Refining a nanobody against a DUF4274 protein

The target is a DUF4274 domain-containing protein from Bacillales, possibly a single domain of it: MDDILYDESEQKRCKKIKRLDSSVLLHAVVNGYNWDDGPEAMIVAFENPACATITLFDLYERMDADYWLEMDEEEIAESEERKRWRMLAMQLKEKLADE

The starting binder is a 118-residue nanobody: QVQLVESGGGLVQAGGSLRLSCAASGSTSPIKHFGWYRQAPGKQRDFLAVINSGGNADYADSVKGRFTISRDNAKNTAYLQMNSLKVEDTAVYYCAALTSGPNTRLYWGQGTQVTVSS

Co-folded model of the target and the binder:
């Protein structure tokens, strides 16, 4: 029973993040994220209107956006997950350039 | 290659103030964002503040109202004014800088120690 209650799916995690209306809580989610869980939850966090500049800057650092931006195109193309990480890194770069 | 050098750390009594500096050199592109982090022994690194090239700043809740980030674009330098210091502010303080343009990259300073005694 306890393992089932904590066996949270990616979809449930993304729904919770999308509903956050607190920049402080959203930053705490980014700060505590398990990076083995893939890019989707962090894409949802980035898209949340409550995501402040301090959270965007910290996300750039914690996800190692430089790594994804510098990876060659052949390596990115090897998986959908890599494409999604690169896409997030590019969007972060563009948003931070505007901020 | 951008190089960041922090200075201004040291020993201060609780309730006191310090001003940290982060001088950036070697950039062929403007520094878009400066950020300040800190890390105490055995603790996770904390993000404290960020400032863009236009001077707009944002802060972590833990330091809001006590810490002020600023920058001097002509000197390519960021500052962290730290007031009402507490013992729990004791840490190594790191400057980070994000460049802009096609060579966007995040750079780190070496850190400066701040020790707050009671």

The site is mostly helical. It includes the target's T53, I54, F57, Y60, L96 and A97, along with the acidic D58, E61, D66, E70 and E99. The nanobody meets it with its CDR loops and part of its framework. Numbering runs sequentially along each chain, not by an antibody scheme.

All structures and outcomes here come from a prediction model, and none has been measured in an assay. Each candidate carries one or more nanobody substitutions and is compared with the incumbent, the best design so far.

The first candidate combines Y59->F, L98->F and T104->Y, and computed binding goes down sharply. In the starting design, CDR3 residues L98 and T104 lie against target Y60 and reach target L96 and K93, respectively, while Y59 only grazes target I54. Aromatic rings may crowd the CDR3 contacts, but the model cannot place this candidate reliably.

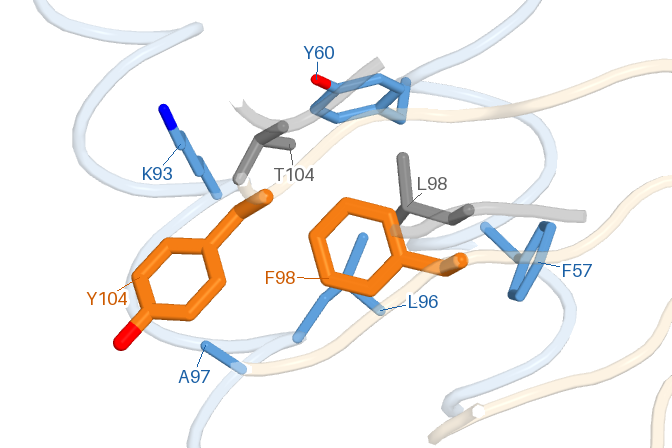
L98->F and T104->Y near target F57, Y60, K93 and L96, with old side chains gray, new ones orange and target residues blue. Throughout, dashed lines are the polar contacts of just the one model drawn; the text counts only contacts that most of the models share.

With H33->Y, D58->T and Y59->F, computed binding also falls a long way. In CDR1, the tyrosine keeps histidine's contact with target F57 and L96 and adds T53, but gives up target E99 and a hydrogen bond to the L96 backbone. The binder's N52 loses E99 too. Binder positions 58 and 59 touch the target much as before, though neither can be cleared of blame.

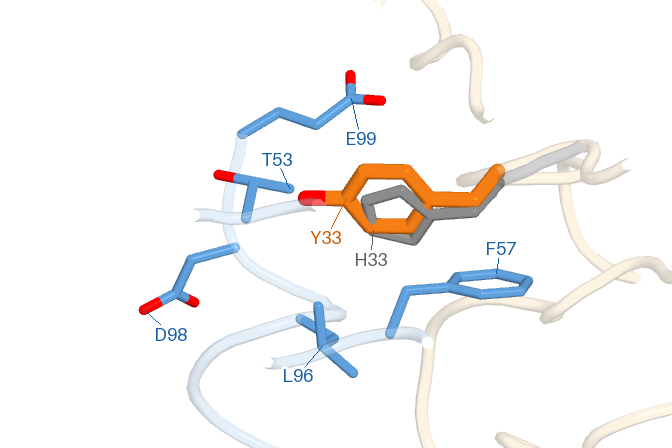
H33->Y beside target T53, F57, L96 and E99.

G35->S alone sends computed binding steeply down. This CDR1 glycine just brushes target F57, and a side chain might not fit here in the starting design. With no dependable model of the complex, that remains a guess.

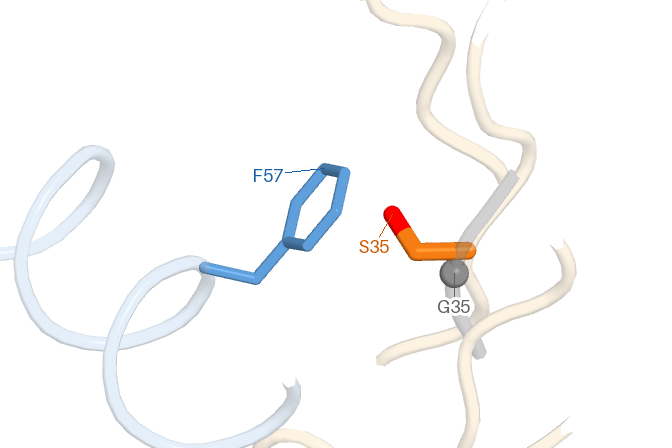
G35->S next to target F57.

V50->L makes computed binding go up. Like valine, this CDR2 leucine rests on target T53, I54 and F57, and the binder's L98 now reaches F57 as well. The longer aliphatic side chain probably fills this largely nonpolar patch better. The candidate becomes the incumbent.

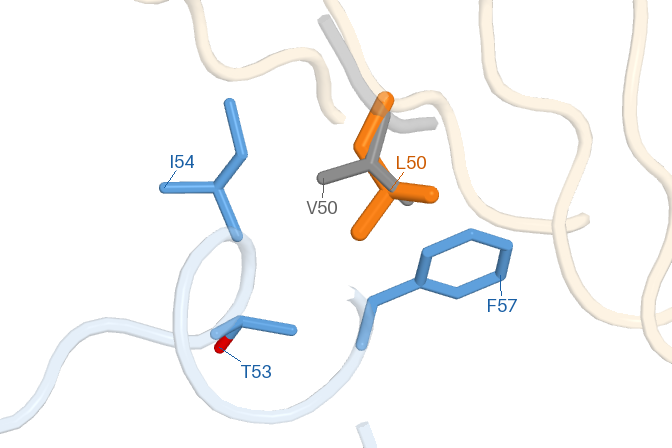
V50->L with target T53, I54 and F57.

Next come L98->S, T104->D and L106->V, all in CDR3, and computed binding goes down. The nanobody docks differently. V106 moves from leucine's place by target Y60 and E61 toward T53 and I54, S98 hardly meets the target, and D104 exchanges target K93 for a hydrogen bond to T53. Shrinking both leucines may remove the nonpolar bulk that sets the orientation.

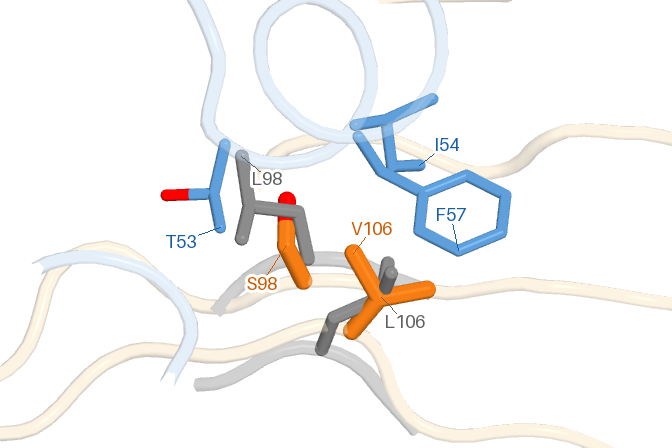
L106->V and L98->S near target T53, I54 and F57, with the old binder laid onto the new pose.

Computed binding drops heavily for D58->I, R105->Y and L106->N. In the incumbent, binder D58 leans on target I54, R105 forms a salt bridge with target E70, and L106 covers target F57, Y60 and E61. Losing the charge pair and making position 106 polar could both be costly, but no trustworthy arrangement emerges to check this.

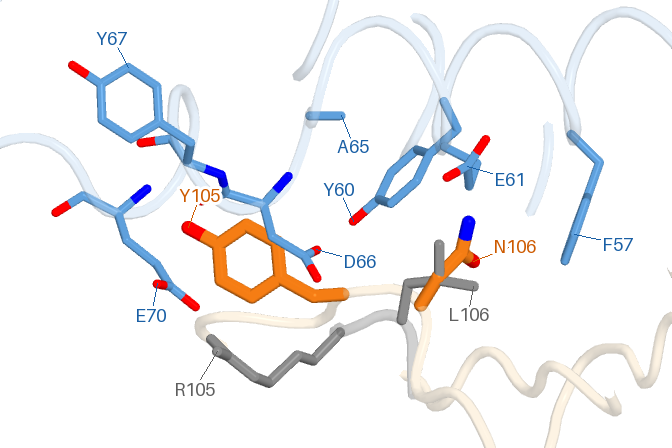
L106->N and R105->Y near target F57, Y60, E61, D66 and E70, with the variant laid onto the earlier design's pose.

L50->Y, R105->T and L106->I together take computed binding far down. Y50 keeps the same neighbors, and T105 replaces the salt bridge with a hydrogen bond to target D66. I106 retains only target E61, losing F57, Y60 and leucine's backbone hydrogen bond to D66. Isoleucine branches closer to the backbone, which may suit this spot poorly, although the substitutions cannot be judged separately.

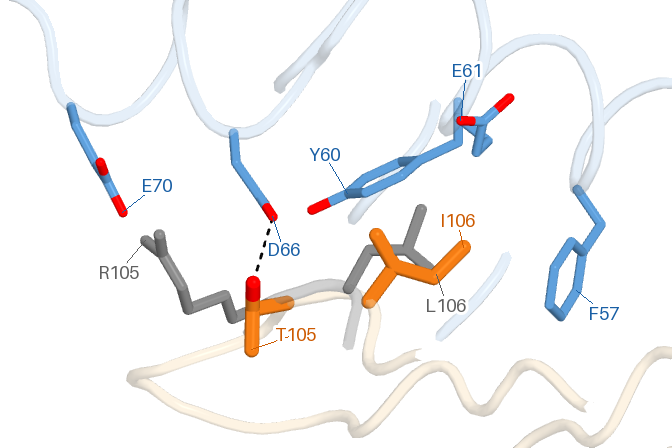
L106->I and R105->T with target F57, Y60, E61, D66 and E70.

For L106->Y on its own, computed binding is again much lower. Tyrosine keeps leucine's contacts with target F57, Y60, E61 and D66, so these do not explain the fall. A rigid ring may simply fit less comfortably.

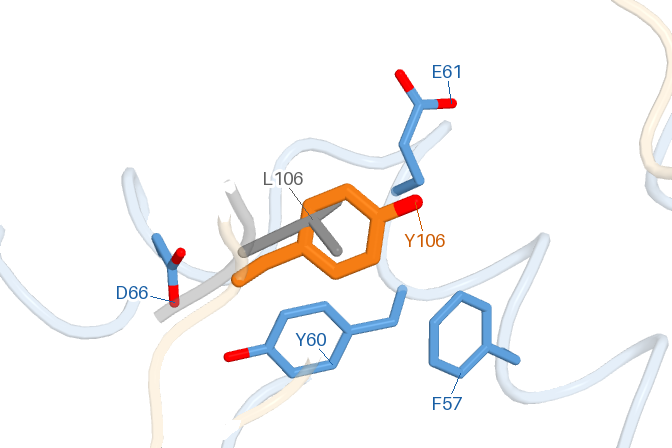
L106->Y among target F57, Y60, E61 and D66.

The combination of S29->D, H33->S and L50->V brings a large fall in computed binding, and its docking is uncertain. The binder's S29 has no lasting contact to lose, but H33 and L50 both lie on target F57. Shortening them plausibly leaves that ring poorly covered.

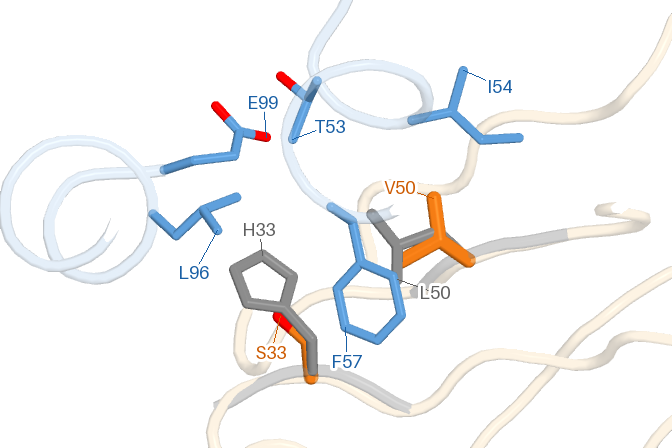
L50->V and H33->S near target T53, I54, F57, L96 and E99, with the variant laid onto the earlier design's pose.

With H33->F, S100->I and L106->M, computed binding goes up. F33 sits against target T53, F57 and L96 without histidine's hydrogen bond, so that bond appears dispensable. In CDR3, I100 reaches target L96 and A97, where serine made no consistent contact. The flexible M106 preserves leucine's contacts, although the binder's L98 leaves target L96. Broader nonpolar coverage is a likely reason for the gain, but no single substitution can claim it. All three pass into the new incumbent.

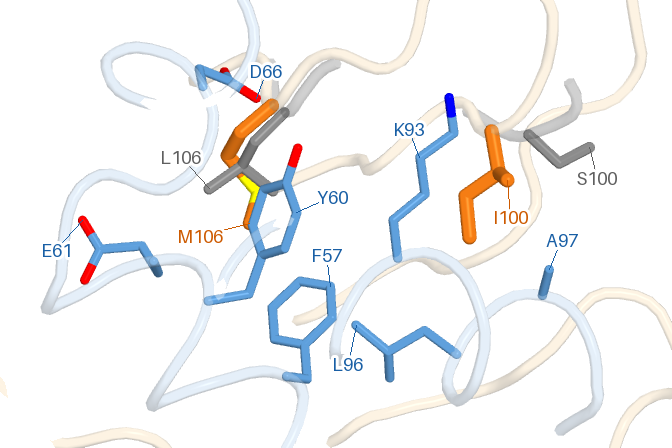
L106->M and S100->I with target F57, Y60, E61, D66, L96 and A97.

F33->I, Y59->W and L98->M push computed binding down a long way. I33 loses target T53, M98 trades target F57 for L96, and the binder's I100 slips off L96. W59 remains at the margin of target I54. The changes at 33 and 98 may together loosen the fit around the target's aromatic ring.

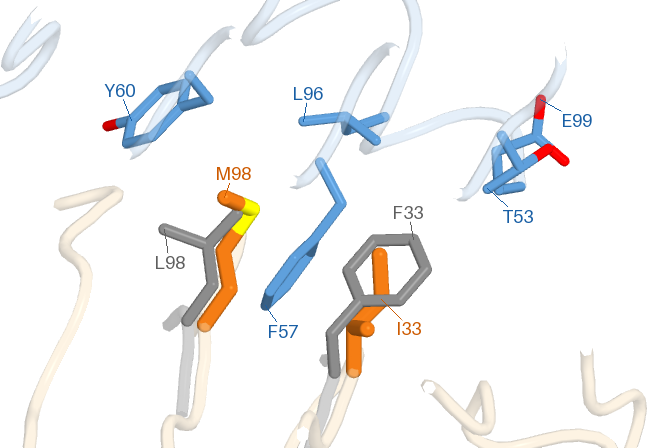
F33->I and L98->M beside target T53, F57, Y60 and L96.

A96->M, T104->W and M106->R also lower computed binding greatly, leaving no credible docked structure. All three enlarge CDR3 side chains near target F57 or Y60. Crowding is a possible cause, as is placing arginine's charge where methionine covers those rings.

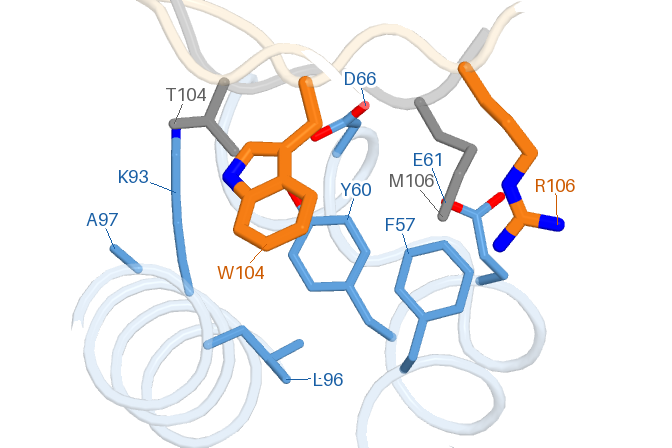
T104->W and M106->R near target F57, Y60, E61 and K93.

Y59->R leaves computed binding essentially unchanged. Either side chain only skims target I54, which probably explains why so different a residue is tolerated. The incumbent stays.

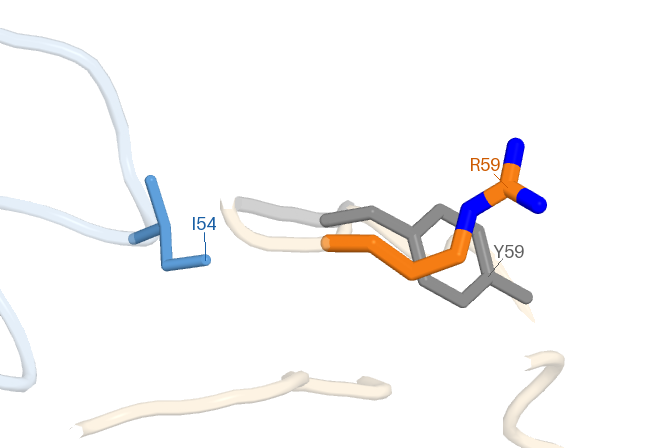
Y59->R near target I54.

G35->S is now tried in the current incumbent, and computed binding goes up. Serine touches target F57, which glycine does not consistently reach. In the framework, Q44 gains hydrogen bonds to target N31 and Y37 settles against target D58, while R45 loses its salt bridge to target E61 and F47 leaves F57. The same substitution was strongly unfavorable in the starting design, so the intervening changes at 33, 50, 100 and 106 may have reshaped the space around it. Serine is carried forward.

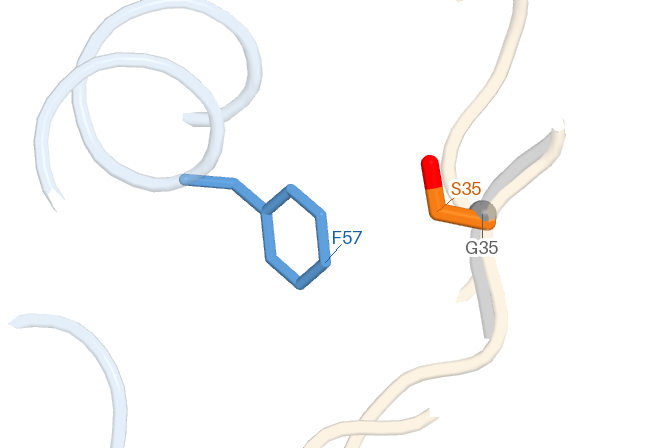
G35->S beside target F57.

After R105->W, computed binding goes down. Tryptophan lies against target K93 and A97 and makes a backbone hydrogen bond to target D66, but the salt bridge to E70 is gone. The binder's T104 hydrogen bonds to E70 instead, and I100 loses target L96. The new contacts apparently do not repay these losses.

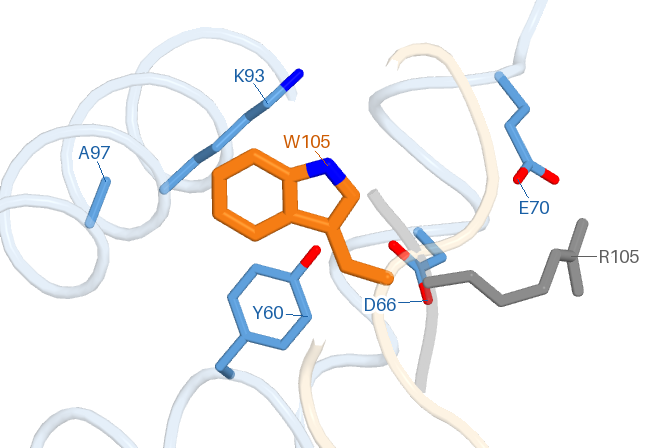
R105->W with target D66, E70, K93 and A97.

Reverting with L50->V also moves computed binding down. Valine keeps target F57 but no longer reaches T53 or I54, which supports the idea that leucine's extra length matters.

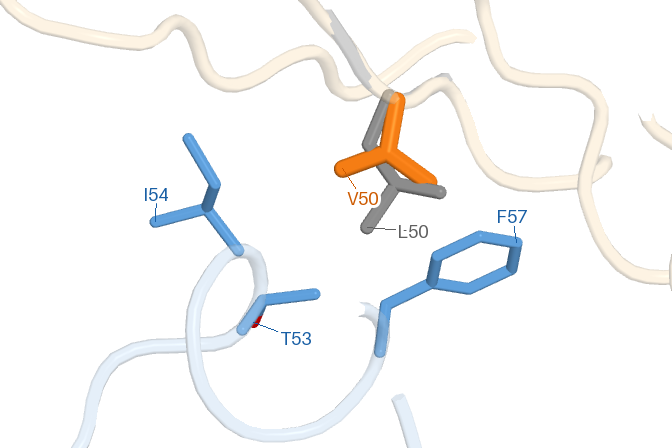
L50->V with target T53, I54 and F57.

The best design overall carries H33->F, G35->S, V50->L, S100->I and L106->M. Its computed binding is far above that of the start, and its interface is modelled with confidence.

Its sequence is: QVQLVESGGGLVQAGGSLRLSCAASGSTSPIKFFSWYRQAPGKQRDFLALINSGGNADYADSVKGRFTISRDNAKNTAYLQMNSLKVEDTAVYYCAALTIGPNTRMYWGQGTQVTVSS

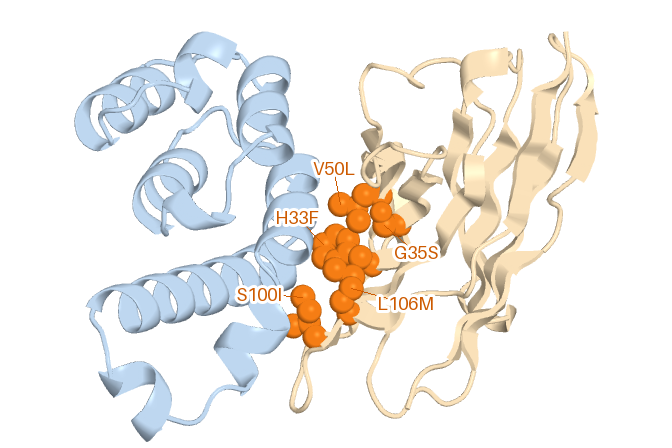
The whole final complex, with the target pale blue, the binder pale orange and the side chains that differ from the start as orange spheres.

The predictions favor a binder that closely surrounds target F57 and extends nonpolar contact to T53, I54, Y60, L96 and A97. On the nanobody, that means leucine rather than valine at 50, leucine retained at 98, and a flexible aliphatic residue such as methionine or leucine at 106. Phenylalanine at 33 and isoleucine at 100 are favored as a set with M106. Serine at 35 helps only in the later background. Around this core, the predictions favor keeping R105 paired with target E70, and the best design has framework Y37 and Q44 hydrogen bonded to target D58 and N31. Position 59 tolerates arginine.

The clearest things to avoid are tyrosine at 106, tryptophan at 105 and shortening L50. Large aromatics at 104 and small replacements at 33 or 98 also look unfavorable, though they appear only alongside other substitutions.